Recognition of a Helicobacter ankyrin repeat protein by a helical minibinder

This site on an ankyrin repeat domain-containing protein from Helicobacter poses a problem of mixed chemistry. Aromatic and aliphatic side chains lie among charged groups and loop backbone, and a binder must compensate for any water it strips from polar atoms. The binder here is a helical protein of 94 residues. None of its variants has been made or assayed, and all structures and binding effects are computed predictions.

Target sequence: MKHTIFFLVFLLFGYARADSIDTPTQQTHKIQSSLYKKWEKQWGNYQWNNNAIGNKSYAFETAYIIIEMIDKSDIDGLSYLYQALQKDKEHNMAFLNGIIGEPTFEKKAIDKANFEALEFLLKNDVIDINATISDDALQEYSLPTYATQKLQEAKAKGDSKAIQNYEKIIKFLQEYETK

Starting binder sequence: MDVVELIVIVANKFNKKLGDDDLTEKDIKRVKKSARRALKKVEGKELNDEDYADIIVFVVVSFMKFVKGHRANDEDIEKIENMAKEEVDKYNKQ

Backbone model:
């Protein structure tokens, strides 16, 4: 085996994970996502196989952890999990979003006013900018229109932190659409 | 066959096995929207009967958790999969 090819592959994957590794001396491993560690312990070595029930359990439990990561703004967990899932091109994070019914990852992100999660989802092609969200009345909206409605709700409540986050989300989405 | 309608049938059957009434019109609209979104993701792919059953299971399990508040365990997933396979088989015999 030629170590040069192995090191090149490591450098490419190491660079893709460099942001998480740039903090990784022994101290930064202490600041690991507990949600990712929970998922990794149970599912980190799982591979799709002929056990259809096991495959579905894996898929649902993984999707549920992603929703929880978004809900709790665990962006490091999302990043680690995204990387772990990319090894299986058919059952990656975008696949899981496609089979999860309600909420979708983008709906959870916008409902929680979570700019960082939404940015992650778009930048990593987990969601398409043209995705739509259904509200509780089952009306369909574009991402910017849905975020604008959430902004109006936050204004009605006087929730200044949510207002600030939704303004950031709307600006980001508008700039993303023009690319 | 309209896989969206099979998804509604299986969702209603499983919901009733939990002791609930028939799905409301609002619930039916919700599961149909989820079904159409899932089917859009596989548009253009060659799908066999097992693939259709899998899509039914994914949509129904997610609907039960996020709309009906029921988190399916492995036994529930197996029951829903059996219902899905039965409905696909019934369609193929029509």
């Amino acid at each position: 085996m030629k170590h040069t090819i192995f090191f090149l592959v490591f450098l490419l994957f190491g660079y893709a994970r460099a942001d998480s590794i740039d903090t990784p001396t022994q101290q930064t491993h202490k600041i690991q996502s507990s949600l990712y560690k929970k998922w990794e312990k149970q599912w980190g070595n799982y591979q799709w196989n002929n056990n259809a029930i096991g495959n579905k359990s894996y898929a649902f439990e993984t999707a549920y952890i992603i929703i929880e990561m978004i809900d709790k703004s665990d962006i490091d967990g999302l990043s680690y999990l995204y990387q772990a899932l990319q090894k299986d091109k058919e059952h990656n994070m975008a696949f899981l979003n496609g089979i999860i019914g309600e909420p979708t990852f983008e709906k959870k992100a916008i409902d929680k006013a979570n700019f960082e999660a939404l940015e992650f989802l778009l930048k990593n092609d987990v969601i398409d900018i043209n995705a739509t969200i259904s509200d509780d009345a089952l009306q369909e909206y574009s991402l910017p229109t849905y975020a604008t409605q959430k902004l109006q709700e936050a204004k009605a409540k006087g929730d200044s932190k949510a207002i600030q986050n939704y303004e950031k989300i709307i600006k980001f989405l508008q700039e993303y659409e023009t690319k | 066959m309209d896989v969206v309608e099979l998804i509604v049938i299986v969702a209603n059957k499983f919901n009733k096995k939990l002791g609930d009434d028939d799905l409301t019109e609002k619930d039916i609209k919700r599961v149909k929207k989820s079904a159409r979104r899932a089917l859009k993701k596989v548009e253009g792919k060659e799908l066999n009967d097992e693939d259709y059953a899998d899509i039914i299971v994914f949509v129904v399990v997610s609907f039960m958790k996020f709309v009906k508040g029921h988190r399916a365990n492995d036994e529930d997933i197996e029951k829903i999969e059996n219902m899905a396979k039965e409905e696909v088989d019934k369609y193929n015999k029509q």

Each round mutates the current lead, initially the starting binder, and mutations are carried forward only when the variant ranks better.

1. V57M lengthens a side chain in binder helix 3 that rests against target K56. The variant ranks worse and is set aside. It has no reliably modelled binding position, so the contacts cannot explain the loss.

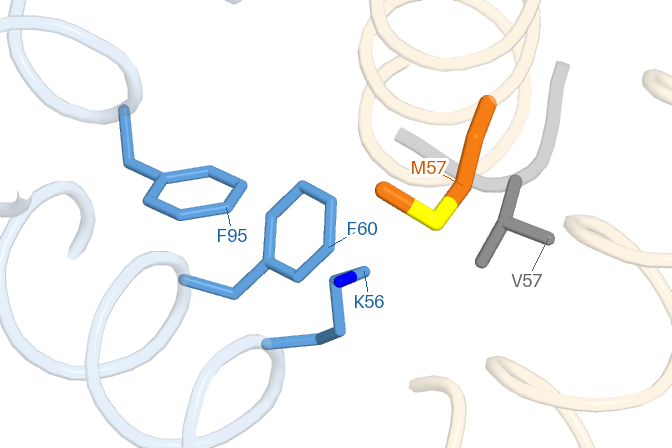
V57M is shown with the old side chain in gray, the new one in orange, and target K56, F60 and F95 in blue. Throughout, dashed lines are the polar contacts of just the one model drawn; the text follows the consensus of the predictions, so the two can differ.

2. V67K puts a positive charge on a helix 3 position that only grazes target E102. The mutation is predicted to be tolerated, and the current lead stands. The lysine finds no lasting partner, which suggests that a nearby opposite charge is not enough to secure a salt bridge.

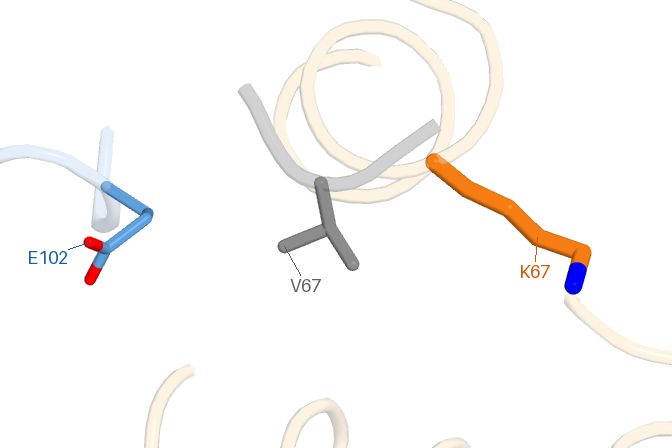
V67K is shown beside target E102.

3. A38N/D54A/F66Y alters helices 2 and 3. Binder A38 brushes target G98, D54 forms a salt bridge with target K56, and F66 lies against target Y64, I100, E102 and P103. The combination is predicted to be severely damaging and is dropped. No dependable complex emerges, and the blame cannot be divided among the mutations.

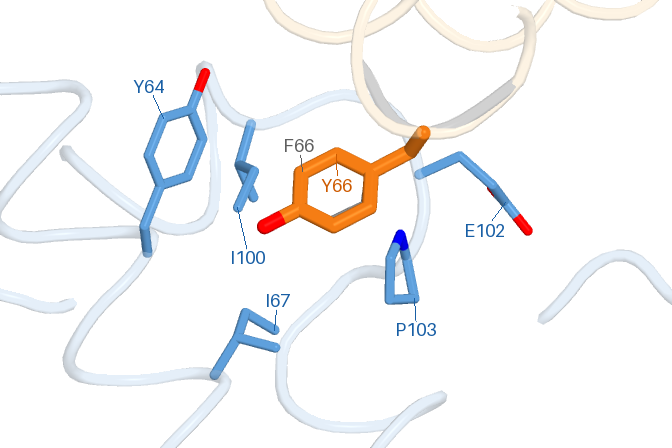
F66Y, laid onto the earlier design's pose, is shown with target Y64, I67, I100, E102 and P103.

4. D54L replaces the aspartate paired with target K56 by a nonpolar residue of similar size. This variant ranks far worse, so aspartate stays. Its placement on the target is uncertain, but the likely cause is that leucine cannot answer the lysine's charge.

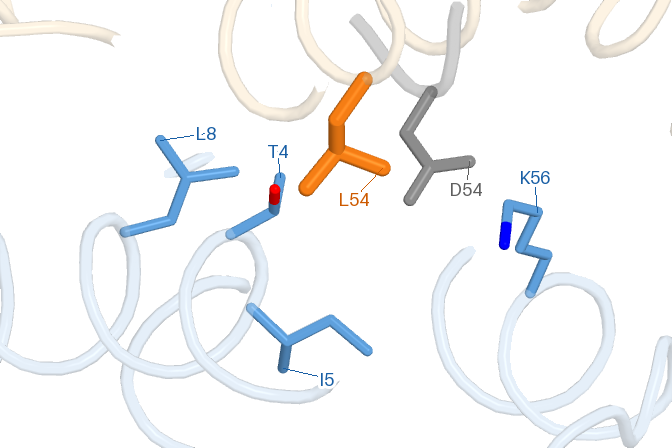
D54L is shown with target T4, I5, L8 and K56.

5. R30L removes a charge from helix 2, where the arginine leans on target L138. The ranking is essentially unchanged, and the mutation is not kept. Leucine touches the same residue, so this contact probably needs only hydrocarbon, which either side chain supplies.

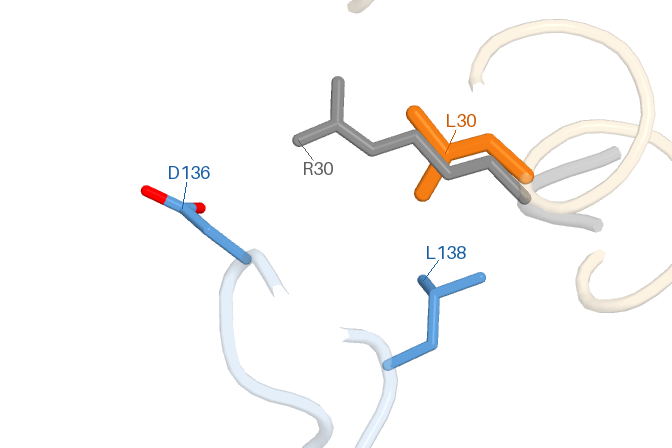
R30L is shown beside target D136 and L138.

6. F66I exchanges the ring that meets target Y64, I100, E102 and P103 for a smaller, branched group. The exchange is predicted to be damaging, and phenylalanine remains. Isoleucine retains target E102 and P103 but loses Y64 and I100, apparently lacking the reach to span the target's helix and loop.

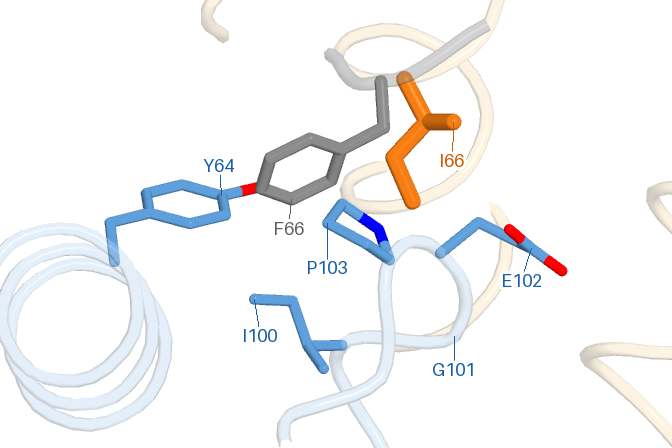
F66I is shown with target Y64 and the loop from I100 to P103.

7. F58Y adds a hydroxyl to a helix 3 ring lying against target K56, F60 and I99. The variant ranks better and becomes the current lead. Tyrosine preserves those contacts and also reaches target F95. Its extra length may help, or this position may suit a side chain with a polar end.

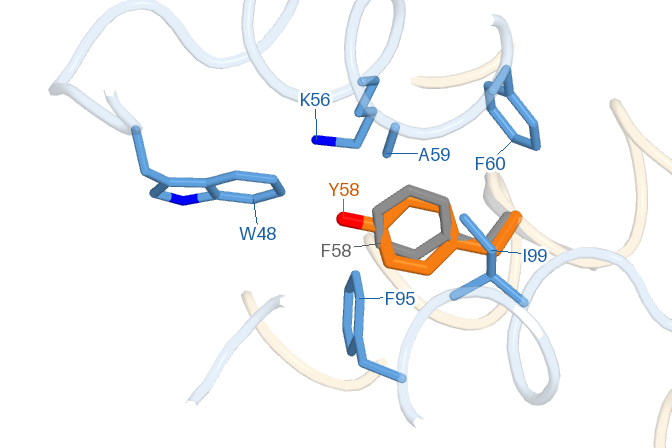
F58Y is shown among target W48, K56, A59, F60, F95 and I99.

8. R71P changes a binder loop residue that forms a salt bridge with target E61 and touches target Y64. The result ranks worse and is discarded. Proline makes no persistent contact with the target. The missing interactions probably account for the decline, although proline may also constrain the loop.

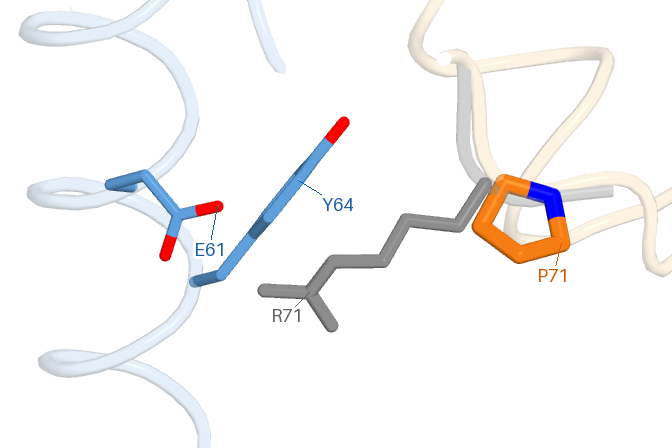
R71P is shown with target E61 and Y64.

9. K26H/K33L/S62F spans helices 2 and 3. In the current lead, binder K26 skims target D136, K33 pairs with target E140, and S62 touches target I100 and hydrogen-bonds to its backbone. The set is predicted to be advantageous and is carried forward whole. Binder H26 remains marginal, L33 meets target S134, L138 and E140, and F62 settles against target F60, A63, Y64 and I100. Added nonpolar burial is a plausible reason, though this round isolates no single mutation.

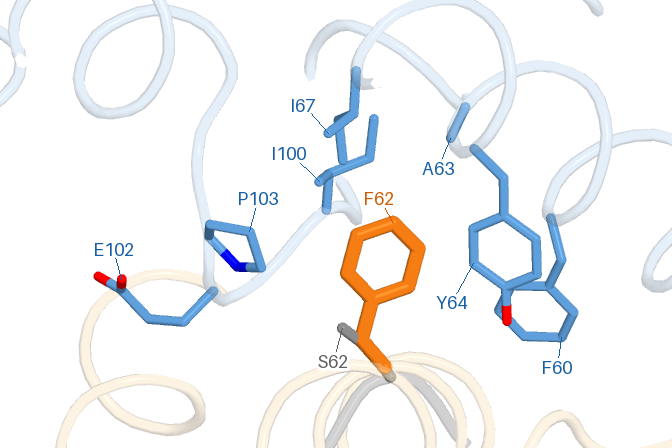
S62F is shown among target F60, A63, Y64, I67, I100, E102 and P103.

10. E78Q neutralizes a helix 4 residue in contact with target I53. The change is predicted to be tolerated, leaving the current lead in place. Glutamine makes the same contact, so the charge seems to matter little.

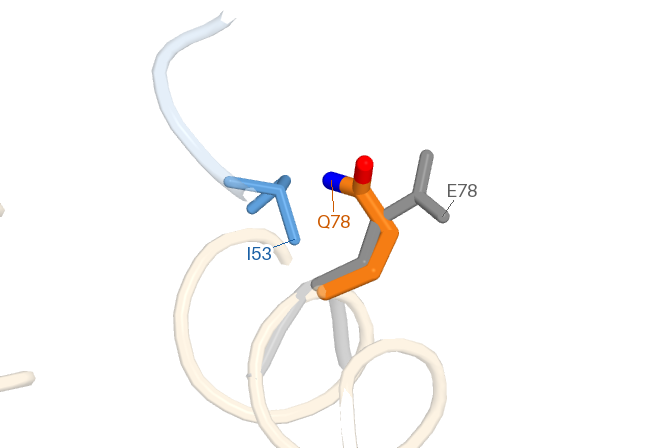
E78Q is shown beside target I53.

11. Y58Q substitutes a flexible amide for the ring now touching target K56, F60 and I99. It ranks better, giving a new current lead. The binder shifts, and Q58 lies along target F60, I99, I100 and G101, hydrogen-bonding to the backbone of I100 and G101. Binder K41 gains a salt bridge with target E106, while some other helix 2 contacts lapse. Satisfying the loop backbone probably repays the loss of the ring, though the shift may contribute too.

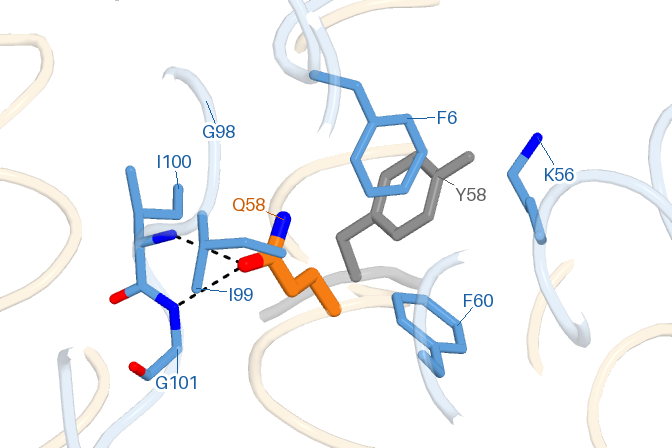
Y58Q is shown with target K56, F60 and the stretch from G98 to G101.

12. D54H/Q58M/R71Y replaces that backbone-binding glutamine together with the salt-bridge partners of target K56 and E61. The variant ranks worse and is not retained. In a shifted complex, binder H54 merely touches target K56, M58 meets target F60 and F95 without the loop hydrogen bonds, and Y71 hydrogen-bonds to target E61 while resting on Y64. Poorer polar pairing is the likely cost, but each mutation's share is unknown.

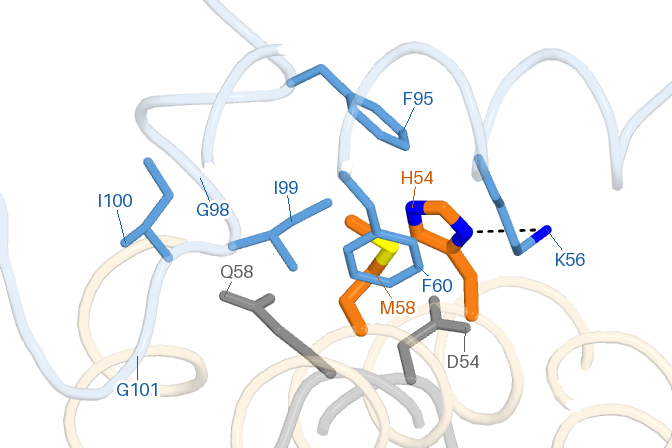
Q58M and D54H are shown with target K56, F60, F95 and G98 to G101.

13. F62L puts a smaller hydrophobic group in place of the ring contacting target F60, Y64, I99 and G101. The mutation is predicted to be highly damaging, so phenylalanine stays. Leucine holds only target F60 and I99, the binder moves, and helix 2 loses contacts with target E102, D136 and L138. The ring appears to fill a space that helps set the whole binder's position.

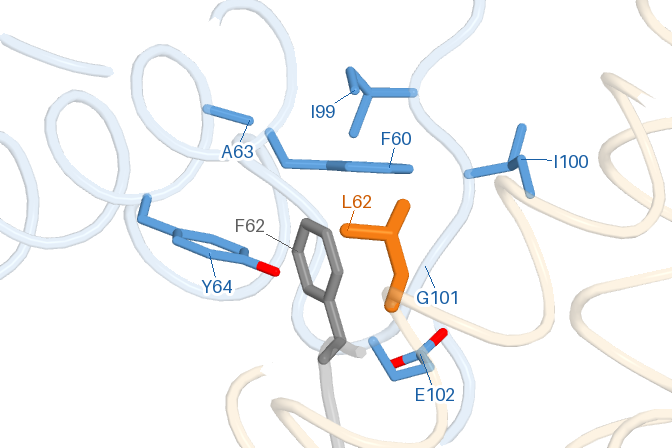
F62L is shown with target F60, A63, Y64 and the loop from I99 to E102.

14. S34Y/R37Y/F62H changes the same ring along with helix 2. Binder S34 touches target E102, while R37 forms salt bridges with target E102 and D136 and a hydrogen bond to the backbone of target S134. The combination ranks far worse and is dropped. Both tyrosines touch target E102, and Y37 bonds to the backbone of target S134 and D135, but the arginine's salt bridges are gone. Binder H62 keeps only target F60 and G101. Lost charge pairing, a smaller and more polar ring at 62, or both could be responsible.

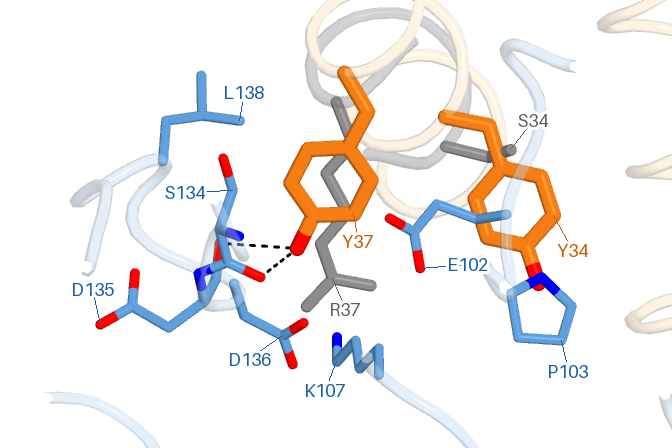
R37Y and S34Y are shown with target E102, P103, K107, S134, D135, D136 and L138.

15. I77L moves the branch point of a helix 4 side chain seated against target I53, K56, S57 and F60. The variant ranks about level with the current lead, which is retained. Leucine has the same neighbors, suggesting that this patch accepts either shape.

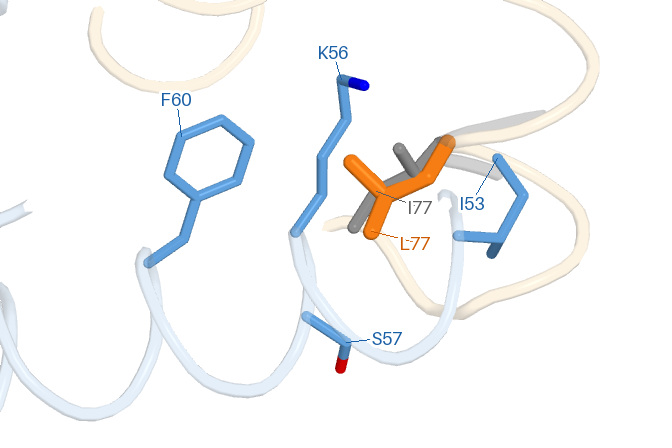
I77L is shown among target I53, K56, S57 and F60.

16. K40L replaces a helix 2 lysine at the fringe of target S134 and L138. It is predicted to be tolerated but is not adopted. Leucine only brushes target S134 and E140, probably burying too little surface to matter.

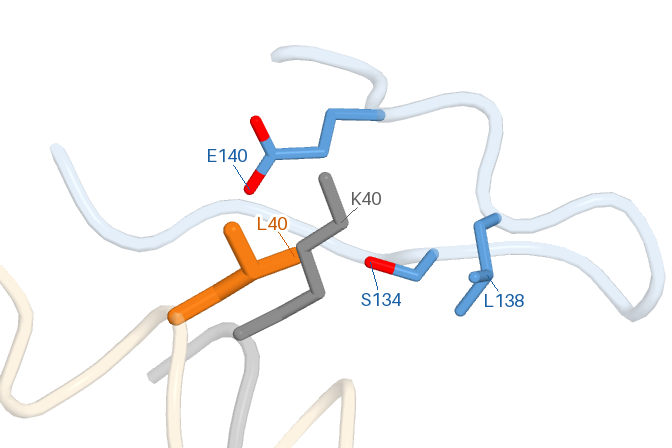
K40L is shown with target S134, L138 and E140.

The best design overall is the lead from round 11. It carries K26H/K33L/F58Q/S62F relative to the starting binder, ranks far better than that binder, and has a confidently predicted interface.

Final binder sequence: MDVVELIVIVANKFNKKLGDDDLTEHDIKRVKLSARRALKKVEGKELNDEDYADIIVQVVVFFMKFVKGHRANDEDIEKIENMAKEEVDKYNKQ

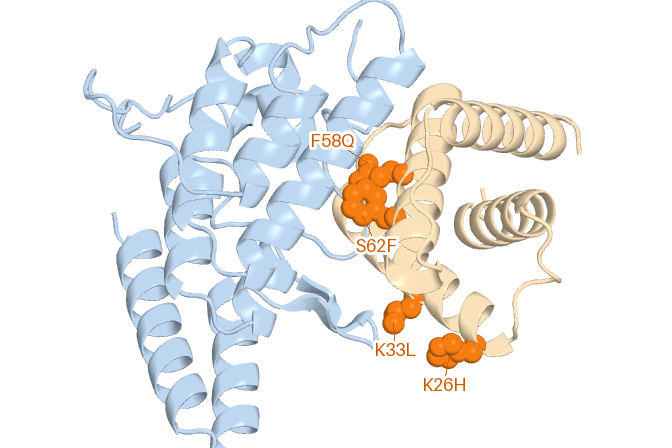
The final complex is shown with the target in pale blue, the binder in pale orange, and side chains that differ from the start as orange spheres.

The predictions favor a binder whose helix 3 combines aromatic packing with well-placed polar groups. Phenylalanine at binder position 62 covers target F60 and Y64, and another at 66 spans target Y64 and P103. A smaller aliphatic residue ranks worse at either position. At binder position 58, glutamine is preferred to the rings tried, probably because it bonds to the backbone of target I100 and G101.

Around this center, the predictions favor complementary charges: binder D54 for target K56, binder R71 for target E61 and, on less direct evidence, binder R37 for target E102 and D136. Isoleucine and leucine serve about equally at binder position 77, and the mutations tried at 30, 40, 67 and 78 make little difference. The separate worth of binder H26 and L33 is unresolved. The changes to avoid are shrinking the rings at 62 and 66, making 54 nonpolar, placing proline at 71, and extending V57 to methionine.